# Reading an Antibody Interface on a Bacterial DNA-Binding Protein

The target is a DNA-binding protein from the bacterial family Pseudonocardiaceae, and the chain shown may be only one domain of it.

Target sequence: MEHLVGAAEIGQMLRVGRQRVQQLVSREDFPAPEATLAMGKVWRTEVIRRWVIEHGREVYEDDEARSPGEAESGPGDH

The site combines helical residues, including Leu14, Leu24, Trp51 and Ile53, with loop residues such as Arg15, Arg27, Glu28, Asp29, Glu58, Val59 and Tyr60. Greasy patches therefore lie beside both basic and acidic groups.

The binder is an antibody Fv, with a heavy chain (HC) and a light chain (LC). Residues are numbered sequentially along each chain as shown.

Starting binder sequence: VH: QVQLVQSGAEVKKPGASVKLSCKASGYTLTNLVIHWVRQAPGQSLEWLGWISLNEGIKQYSQKFQDRVTITRDTSARTSYMELSSLRSGDTAVYFCARMNLNISDDDPNYWGKGTLVTVSS VL: DIQMTQSPDSLAVSLGERATINCKSSQSITYSSNGETDLAWYQQKPGQPPKVLIYWVDTRASGVPDRFSASGSGTDFTLTISSLQAADVAVYYCHQSYRGLSTFGQGTKVEIK

Predicted starting complex, target first:
């Protein structure tokens, strides 16, 4: 998971909806996927993170910062 | 509350440099991007560049790249913009901004109040 | 750098009448694969920083009245105020951010006739 991201994970990284992710990943300057699976395209997380930052976009990495109340640890954290 | 707090007004002589600051408060993003934009009195907006606070990745306007240096202090959540070899045409209000136009409506666009730089003999 | 040219430089319109502002880019700012166009419109009132009205060509920002609309494609873009109000007296800028590099148009001053 930390090494690979799909469209859903990219949406979480950028805090954008599915439609905007599909726009972004279809751009001619977006990185090529690491692989294309039956369930969709996957990329290396660090490739996407670097590309996003190099294009002047912001990355969200702390889920607790924007939510009211206590944020839960993700089930897959350990 | 998200705010961009800019340093105070500056008066400089031609040939000097000026270094302005812009502190982001209330932000929790690990990679906040700060844009610098100036406006001379009665004139249009001019984009100078942007910097990512955490990585220090930056881009400059070609017009200004020879005289502008944008830097950051990640722990202080602060961007700096330095303009060298000042001339009277550099008299302007200098804004910092979060111009997050390509992300959801939940990520609003914020501008600092601007810093007036006056260059006079 | 991609240049953005607005027309007219200034515009005087009677209250309740339609105001139209044009913006032209020196080259295409549209991604050919998906049609994405990172074109925005800003409003700036005296003594204030700019405020975004429209992004992605035609999407109104939150809280922007629906008398503001915009359209365009390729290199030609338009902002329309369908019924000008006193609060709309301002300078309007188009803005592009194609491939992470920004440019503003020179601005259009809108006044009441």
């Amino acid at each position: 998971m930390e090494h690979l991201v799909g469209a859903a994970e990219i949406g979480q990284m950028l805090r954008v909806g599915r439609q905007r992710v599909q726009q972004l990943v279809s751009r001619e300057d977006f990185p090529a996927p690491e692989a294309t699976l039956a369930m969709g395209k996957v990329w290396r997380t660090e490739v996407i993170r670097r590309w996003v930052i190099e294009h002047g976009r912001e990355v969200y990495e702390d889920d607790e910062a924007r939510s009211p109340g206590e944020a839960e640890s993700g089930p897959g954290d350990h | 509350q998200v705010q961009l707090v800019q340093s105070g007004a500056e008066v400089k002589k031609p040939g000097a440099s000026v270094k302005l600051s812009c502190k982001a408060s209330g932000y929790t993003l690990t990679n906040l991007v700060i844009h610098w934009v100036r406006q001379a009195p009665g004139q249009s907006l001019e984009w100078l560049g942007w910097i990512s606070l955490n990585e220090g990745i930056k881009q400059y306007s070609q017009k200004f790249q020879d005289r502008v240096t944008i830097t950051r202090d990640t722990s202080a959540r602060t961007s700096y913009m330095e303009l060298s070899s000042l001339r009277s045409g550099d008299t302007a209000v200098y804004f910092c901004a979060r111009m997050n136009l390509n992300i959801s409506d939940d990520d609003p666009n914020y501008w600092g109040k601007g810093t007036l730089v006056t260059v006079s003999s | 750098d991609i240049q953005m040219t607005q027309s007219p430089d200034s515009l005087a319109v009677s209250l309740g009448e339609r105001a139209t502002i044009n913006c032209k880019s020196s080259q295409s700012i549209t991604y050919s694969s998906n049609g994405e166009t990172d074109l925005a419109w800003y409003q700036q009132k005296p003594g204030q920083p700019p405020k975004v009205l429209i992004y992605w060509v035609d999407t109104r920002a939150s809280g922007v009245p629906d008398r503001f609309s915009a359209s365009g494609s390729g290199t030609d873009f338009t902002l329309t105020i369908s019924s000008l109000q006193a609060a709309d007296v301002a300078v309007y800028y188009c803005h592009q951010s194609y491939r992470g590099l920004s440019t503003f148009g020179q601005g259009t001053k809108v006044e009441i006739k």

In the starting model, CDR-H1 lies along target residues 53–61, CDR-H2 meets the helix around Ile53, and CDR-L1 surrounds Arg27 and Glu28. Each mutant is compared with the parent, the best design up to that point. All structures and outcomes here are computed by a structure prediction model, and none has been tested by experiment.

## 1. HC Glu55→Leu and LC Ser33→Gly

This mutant combines a CDR-H2 substitution, HC Glu55→Leu, with one in CDR-L1, LC Ser33→Gly. Seemingly, its predicted affinity for the target is far lower than the parent's, so the parent stays. In the parent, HC Glu55 forms a salt bridge with target Arg49 and packs against Ile53, while the LC Ser33 side chain hydrogen-bonds around Ser26 and Glu28. The mutant yields no reliable pose. Probably the loss of a charge and a hydroxyl both matter, but the pair cannot separate them.

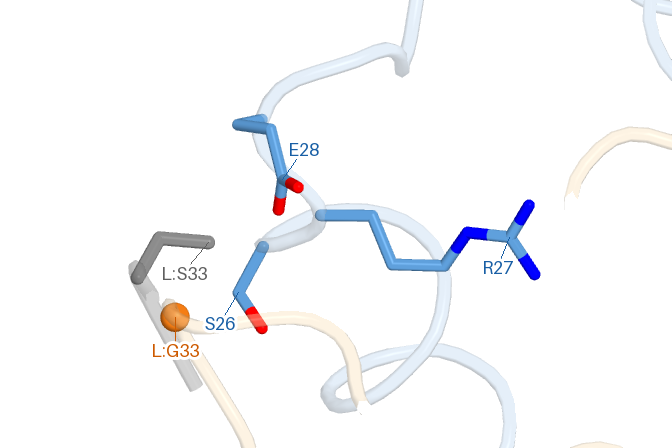
LC Ser33→Gly beside target Ser26, Arg27 and Glu28, with the old side chain in gray, the new one in orange and the target's residues in blue. Here and below, any dashes link polar atoms that lie close in one sampled model; the text follows the consensus of the predictions, so the two can differ.

## 2. LC Tyr31→Ile

The single substitution LC Tyr31→Ile falls in CDR-L1. The mutant's predicted engagement with the target likely fades, and the parent is kept. Tyr31 hydrogen-bonds to target Arg27 and packs over Arg27 and Glu28; with Ile31, the model finds no dependable pose. Isoleucine is greasy but has neither ring nor hydroxyl, which may suit this charged surface poorly.

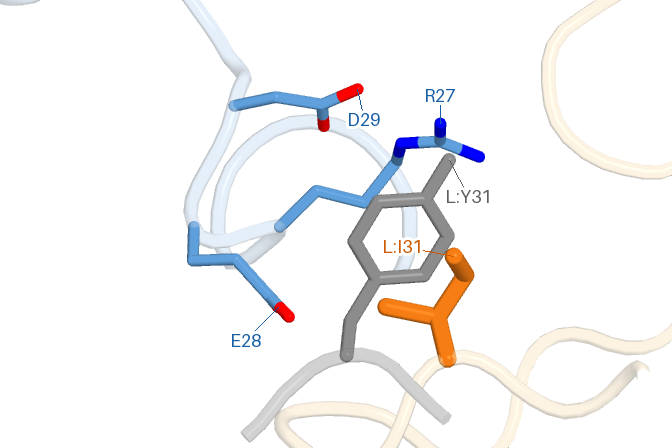
LC Tyr31→Ile near target Arg27, Glu28 and Asp29.

## 3. HC Asn102→Trp

HC Asn102→Trp changes the middle of CDR-H3. The substitution makes predicted binding stronger, and this mutant becomes the new parent. Asn102 packs only on target Arg57, whereas Trp102 reaches both Arg57 and Leu24 as the whole pose shifts. The likely benefit is a large aromatic surface placed against a greasy target residue.

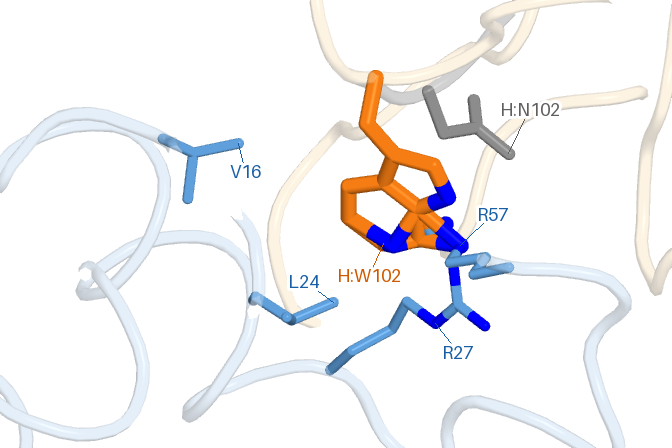
HC Asn102→Trp with target Val16, Leu24, Arg27 and Arg57.

## 4. HC Asn31→Asp and LC Ser32→Lys

Here HC Asn31→Asp in CDR-H1 is paired with LC Ser32→Lys in CDR-L1. Seemingly, the mutant's predicted affinity is lower than that of the parent, which is retained. Both positions keep their direct contacts: HC residue 31 with target Ile53, and the LC residue 32 backbone with Glu28. Elsewhere, LC Asp38 gains salt bridges with target Arg27 and Arg57, while HC Trp50 loses His55 and HC Glu55 loses Ile53. These mixed changes don't clearly explain the decline.

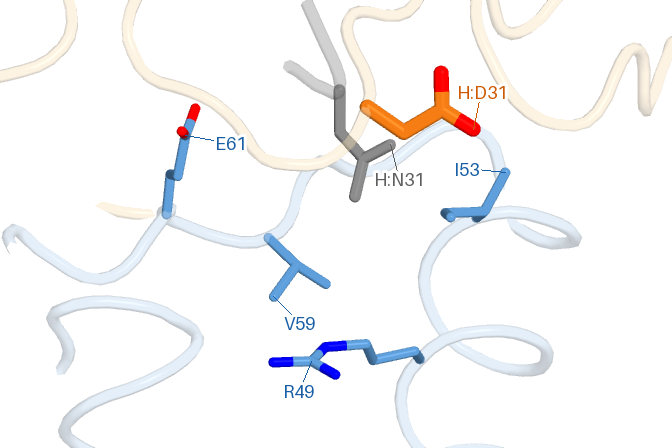
HC Asn31→Asp with target Arg49, Ile53, Val59 and Glu61.

## 5. HC Ser104→Ile

HC Ser104→Ile puts a greasy side chain in CDR-H3. The mutant's predicted engagement with the target likely remains about as steady as before, and the parent is not replaced. Neither serine nor isoleucine has a lasting target contact in these models, which fits the small effect. HC Asn31 does lose its packing on target Ile53, without visible consequence.

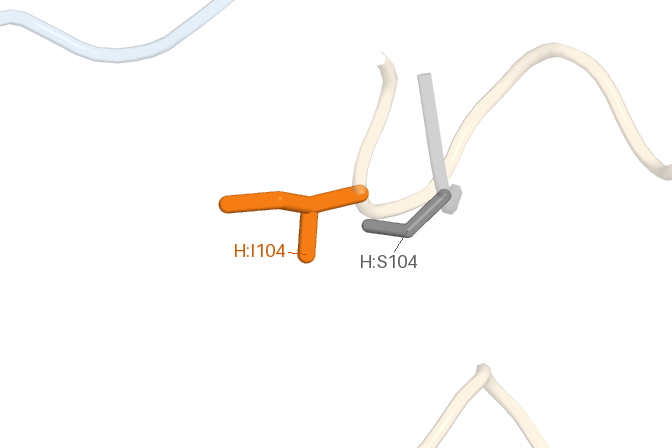
HC Ser104→Ile, with no target residue close enough to be drawn.

## 6. HC Asp106→Pro

HC Asp106→Pro lies further along CDR-H3. The substitution makes predicted binding essentially no different, so it is not carried forward. Asp106 only grazes target Arg15, and Pro106 has no steady contact. The pose shifts: HC Trp102 gains target Val52 while HC Asn31 loses Ile53. That exchange may balance out.

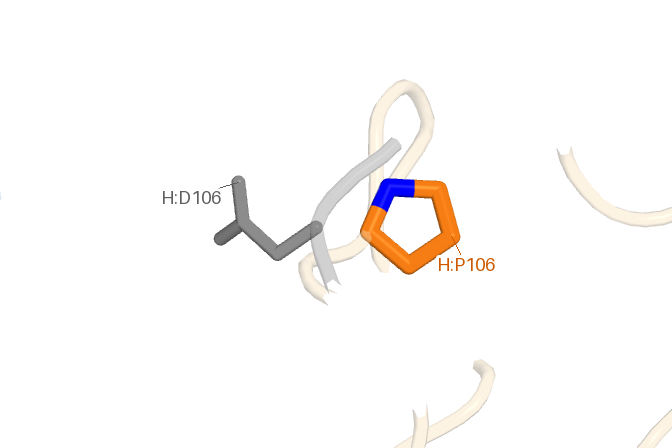
HC Asp106→Pro, with the old binder laid onto the new pose and no target residue close enough to be drawn.

## 7. HC Thr28→Ser and LC Arg99→His

This mutant joins HC Thr28→Ser, in CDR-H1, to LC Arg99→His, in CDR-L3. Seemingly, its predicted affinity is about the same as the parent's, and the parent remains. Thr28 packs on target Ala71, while Ser28 only skims Glu64. Arg99 holds a salt bridge with target Asp29, which His99 reduces to a glancing contact. Perhaps both contacts are peripheral, though a gain from one substitution could hide a cost from the other.

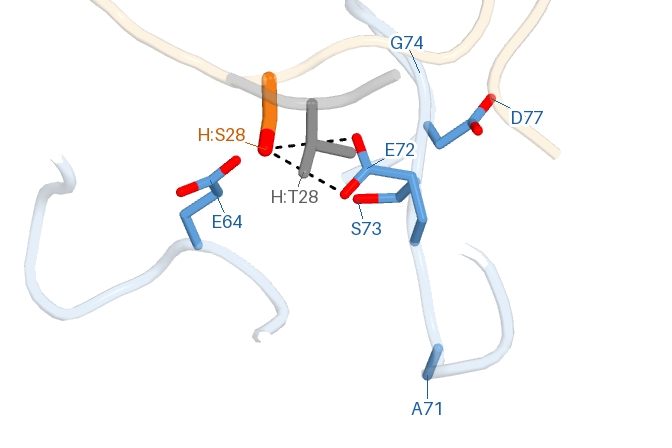
HC Thr28→Ser with target Glu64, Ala71, Glu72, Ser73, Gly74 and Asp77.

## 8. HC Trp50→Asn and LC Tyr31→Arg

HC Trp50→Asn in CDR-H2 is tested together with LC Tyr31→Arg in CDR-L1. The mutant's predicted engagement likely fades severely, and the parent is kept. Trp50 packs across target Glu54, His55 and Gly56, and Tyr31 covers Arg27 and Glu28. The mutant has no trustworthy pose. Asparagine offers far less surface than tryptophan, and Arg31 would bring positive charge towards target Arg27; either could contribute.

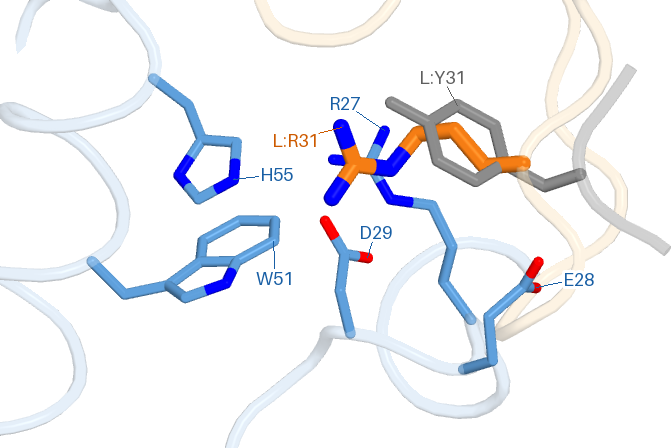
LC Tyr31→Arg, laid onto the earlier design's pose, with target Arg27, Glu28, Asp29, Trp51 and His55.

## 9. HC Asn31→His and HC Val33→Asp

Both substitutions, HC Asn31→His and HC Val33→Asp, sit in CDR-H1. Together they make predicted binding much weaker, and the parent stands. Asn31 packs on target Ile53; Val33 packs on Gly56 and Glu58 and also hydrogen-bonds to Glu58 through its backbone. No reliable pose survives. A plausible cause is the negative charge of Asp33 facing target Glu58, although His31 may add to the loss.

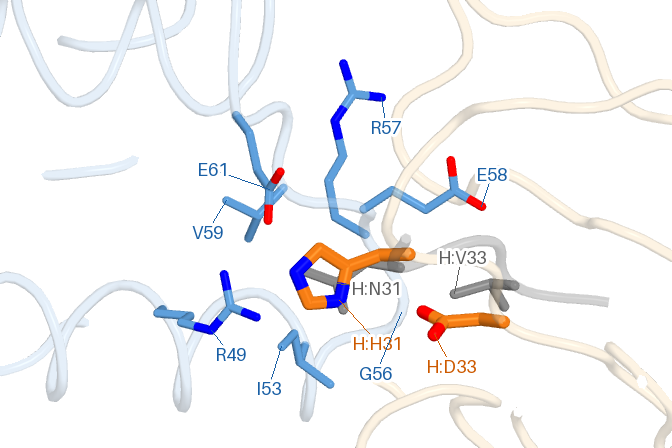
HC Asn31→His and HC Val33→Asp with target Arg49, Ile53, Gly56, Arg57, Glu58, Val59 and Glu61.

## 10. HC Val33→Leu and HC Ile103→Ser

HC Val33→Leu in CDR-H1 accompanies HC Ile103→Ser in CDR-H3. Seemingly, the mutant's predicted affinity is higher than the parent's, and it becomes the new parent. Leu33 keeps the contacts of Val33 with target Gly56 and Glu58 and adds packing on Arg57. Ile103 has no steady contact, while Ser103 lightly touches Arg57. The HC Asn31 side chain also gains a hydrogen bond to the backbone of target Val59. Leucine's extra greasy surface may help, but the pair leaves the credit shared.

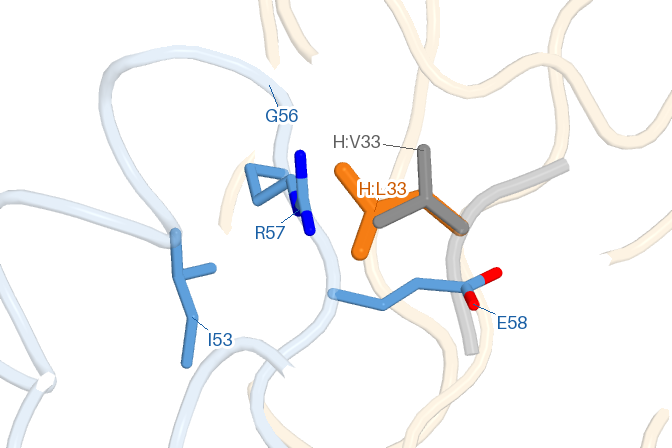
HC Val33→Leu with target Ile53, Gly56, Arg57 and Glu58.

## 11. HC Asn31→Asp and LC Tyr31→Ser

The CDR-H1 substitution HC Asn31→Asp returns, now with LC Tyr31→Ser in CDR-L1. The mutant's predicted engagement likely fades by a large margin, so the parent stays. In this parent, HC Asn31 hydrogen-bonds to the Val59 backbone and to target Glu61, while LC Tyr31 covers Arg27 and Glu28. The mutant gives no dependable pose. Asp31 would probably be repelled by Glu61, and Ser31 lacks the aromatic ring, but their shares remain unknown.

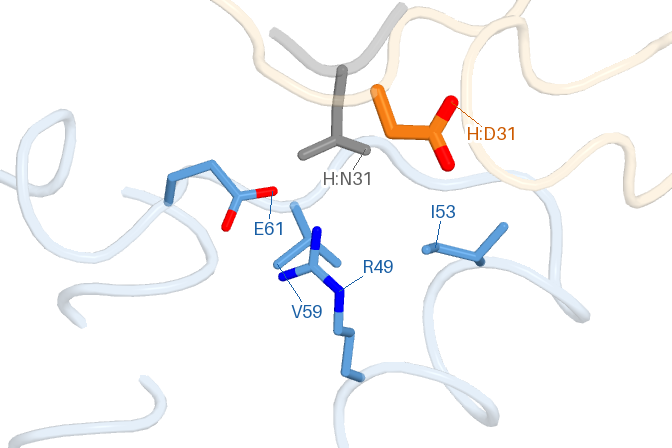
HC Asn31→Asp, laid onto the earlier design's pose, with target Arg49, Ile53, Val59 and Glu61.

## 12. HC Asp106→Pro and LC Glu36→Asp

HC Asp106→Pro in CDR-H3 reappears, joined by LC Glu36→Asp in CDR-L1. The pair makes predicted binding stronger, and this mutant becomes the new parent. Pro106 only brushes target Pro68. Asp36 keeps the salt bridge with Arg27 and packs on it, but gives up the one with Arg20. The pose shifts too, bringing HC Thr30 onto target Glu58. Both acids can pair with Arg27, so charge alone doesn't explain the gain, and neither substitution can claim it.

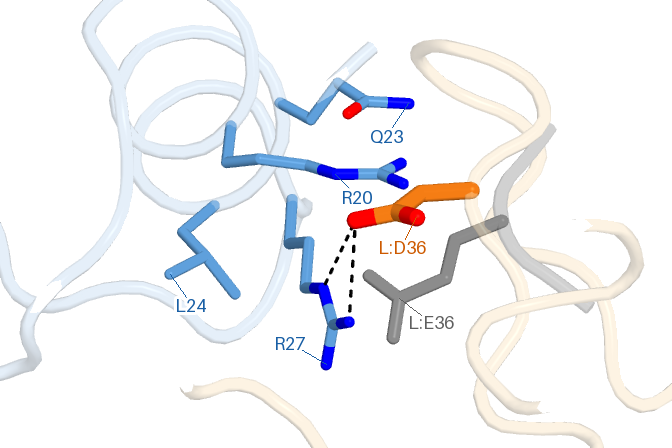
LC Glu36→Asp with target Arg20, Gln23, Leu24 and Arg27.

## 13. HC Asn31→Ser

HC Asn31→Ser shortens a polar side chain in CDR-H1. Seemingly, the mutant's predicted affinity is about the same as that of the parent, which is kept. Ser31 loses the packing on target Glu58 and Val59 but preserves the hydrogen bonds to the Val59 backbone, made by both its own backbone and its side chain. Keeping a small, neutral, polar group probably limits the cost.

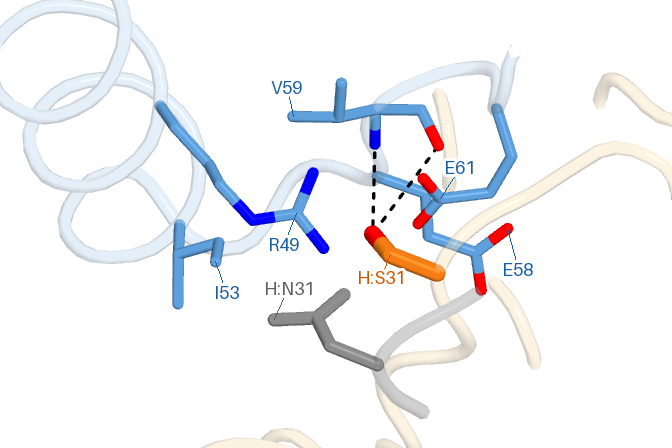
HC Asn31→Ser with target Arg49, Ile53, Glu58, Val59 and Glu61.

## 14. LC Tyr31→Pro and LC Asn34→Glu

Two CDR-L1 substitutions, LC Tyr31→Pro and LC Asn34→Glu, are made together. The mutant's predicted engagement likely fades, and the parent remains. Tyr31 packs on target Arg27, Glu28 and Asp29 and hydrogen-bonds to Asp29; Pro31 retains only Arg27. Glu34 exchanges a hydrogen bond to the Gln23 backbone for one to Ser26. The reduced contact at position 31 may weigh most, but the pair cannot prove it.

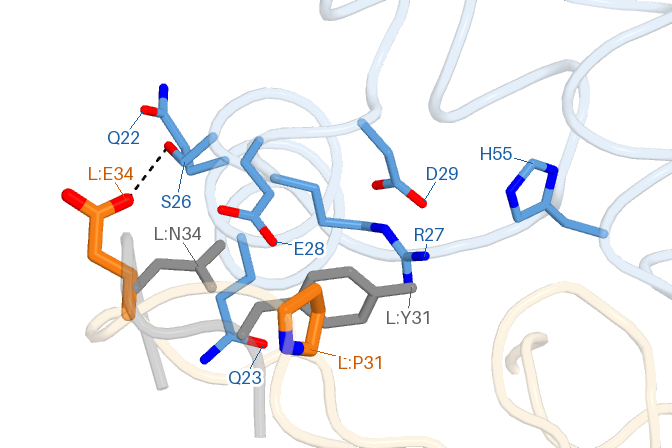
LC Tyr31→Pro and LC Asn34→Glu with target Gln22, Gln23, Ser26, Arg27, Glu28, Asp29 and His55.

## 15. LC Tyr31→Phe and LC Ser33→Arg

LC Tyr31→Phe and LC Ser33→Arg also fall in CDR-L1. Together they make predicted binding much weaker, and the parent stays. Phe31 keeps the packing on target Arg27, Glu28 and Asp29 but loses the hydrogen bond to Asp29. Arg33 packs on Glu28, yet the serine's hydrogen bonds to Ser26 and Glu28 disappear. Arginine's bulk may disturb this spot despite its favorable charge, though the two effects are not separated.

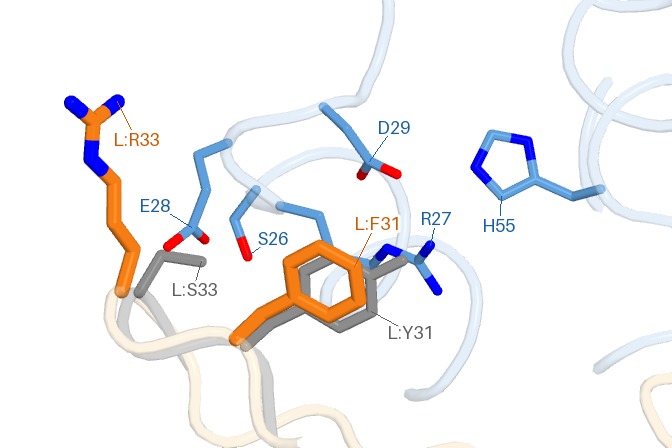
LC Tyr31→Phe and LC Ser33→Arg with target Ser26, Arg27, Glu28, Asp29 and His55.

## 16. HC Asn31→Ser and HC Asp105→Ser

HC Asn31→Ser in CDR-H1 is combined with HC Asp105→Ser in CDR-H3. Seemingly, the mutant's predicted affinity is about the same as the parent's, and the parent is not replaced. Asp105 has a salt bridge with target Arg15 and contacts Tyr60 and Pro68; Ser105 barely reaches Arg15 and Tyr60. The HC Ser103 side chain gains a hydrogen bond to the Arg15 backbone, which may partly compensate.

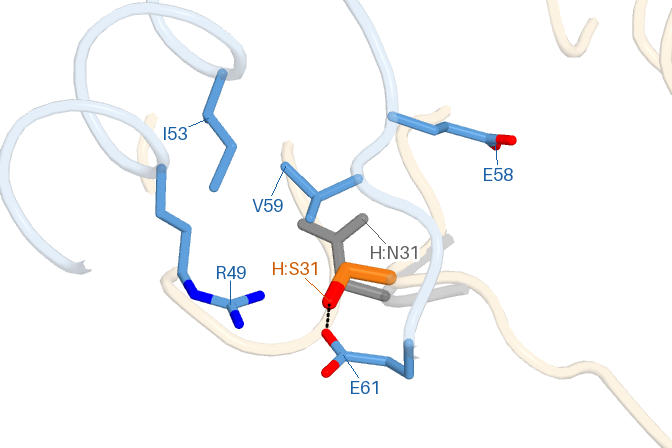
HC Asn31→Ser with target Arg49, Ile53, Glu58, Val59 and Glu61.

## The final design

The overall best is the mutant from section 12, predicted to bind far better than the starting design. It carries HC Val33→Leu, Asn102→Trp, Ile103→Ser and Asp106→Pro, plus LC Glu36→Asp.

Final binder sequence: VH: QVQLVQSGAEVKKPGASVKLSCKASGYTLTNLLIHWVRQAPGQSLEWLGWISLNEGIKQYSQKFQDRVTITRDTSARTSYMELSSLRSGDTAVYFCARMNLWSSDPDPNYWGKGTLVTVSS VL: DIQMTQSPDSLAVSLGERATINCKSSQSITYSSNGDTDLAWYQQKPGQPPKVLIYWVDTRASGVPDRFSASGSGTDFTLTISSLQAADVAVYYCHQSYRGLSTFGQGTKVEIK

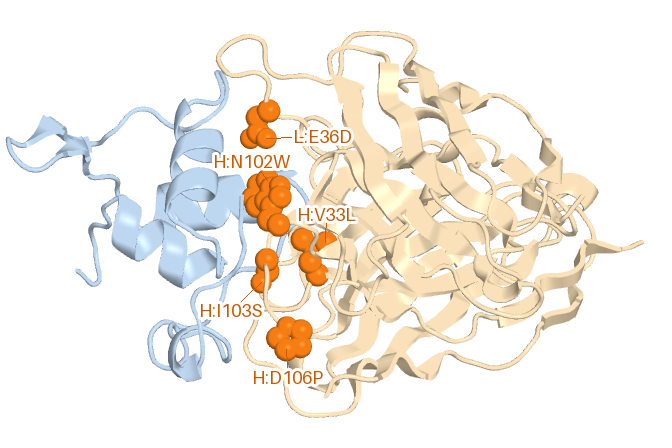
The whole final complex, with the target in pale blue, the binder in pale orange and the side chains that differ from the start as orange spheres.

## What this target wants from a binder

The predictions favor a broad aromatic side chain at HC 102, the clearest single gain. In the final model, Trp102 covers target Leu14, Leu24, Trp51 and Val52. HC 50 also appears to want tryptophan, although its replacement was tested only in a pair. At HC 33, a greasy side chain looks suitable and an acid near Glu58 looks risky, again on paired evidence.

At HC 31, a small, neutral, polar residue is favored: serine performs like asparagine, while aspartate and histidine occur only in weaker combinations. LC 31 favors tyrosine. Isoleucine alone weakens predicted binding, and every other replacement there belongs to a weaker pair, even phenylalanine, which keeps the ring. LC 33 seems to need serine, since both glycine and arginine appear in much weaker pairs.

Acids near target arginines look useful, but unevenly so. LC 36 can hold Arg27 with aspartate, and HC 55 is best left as glutamate, although its bond to Arg49 comes and goes between models. HC 105 and LC 99 seem more forgiving, as losing their salt bridges within pairs changes little. Above all, the predictions advise against removing the aromatic and small polar anchors, or placing new negative charge beside Glu58 and Glu61.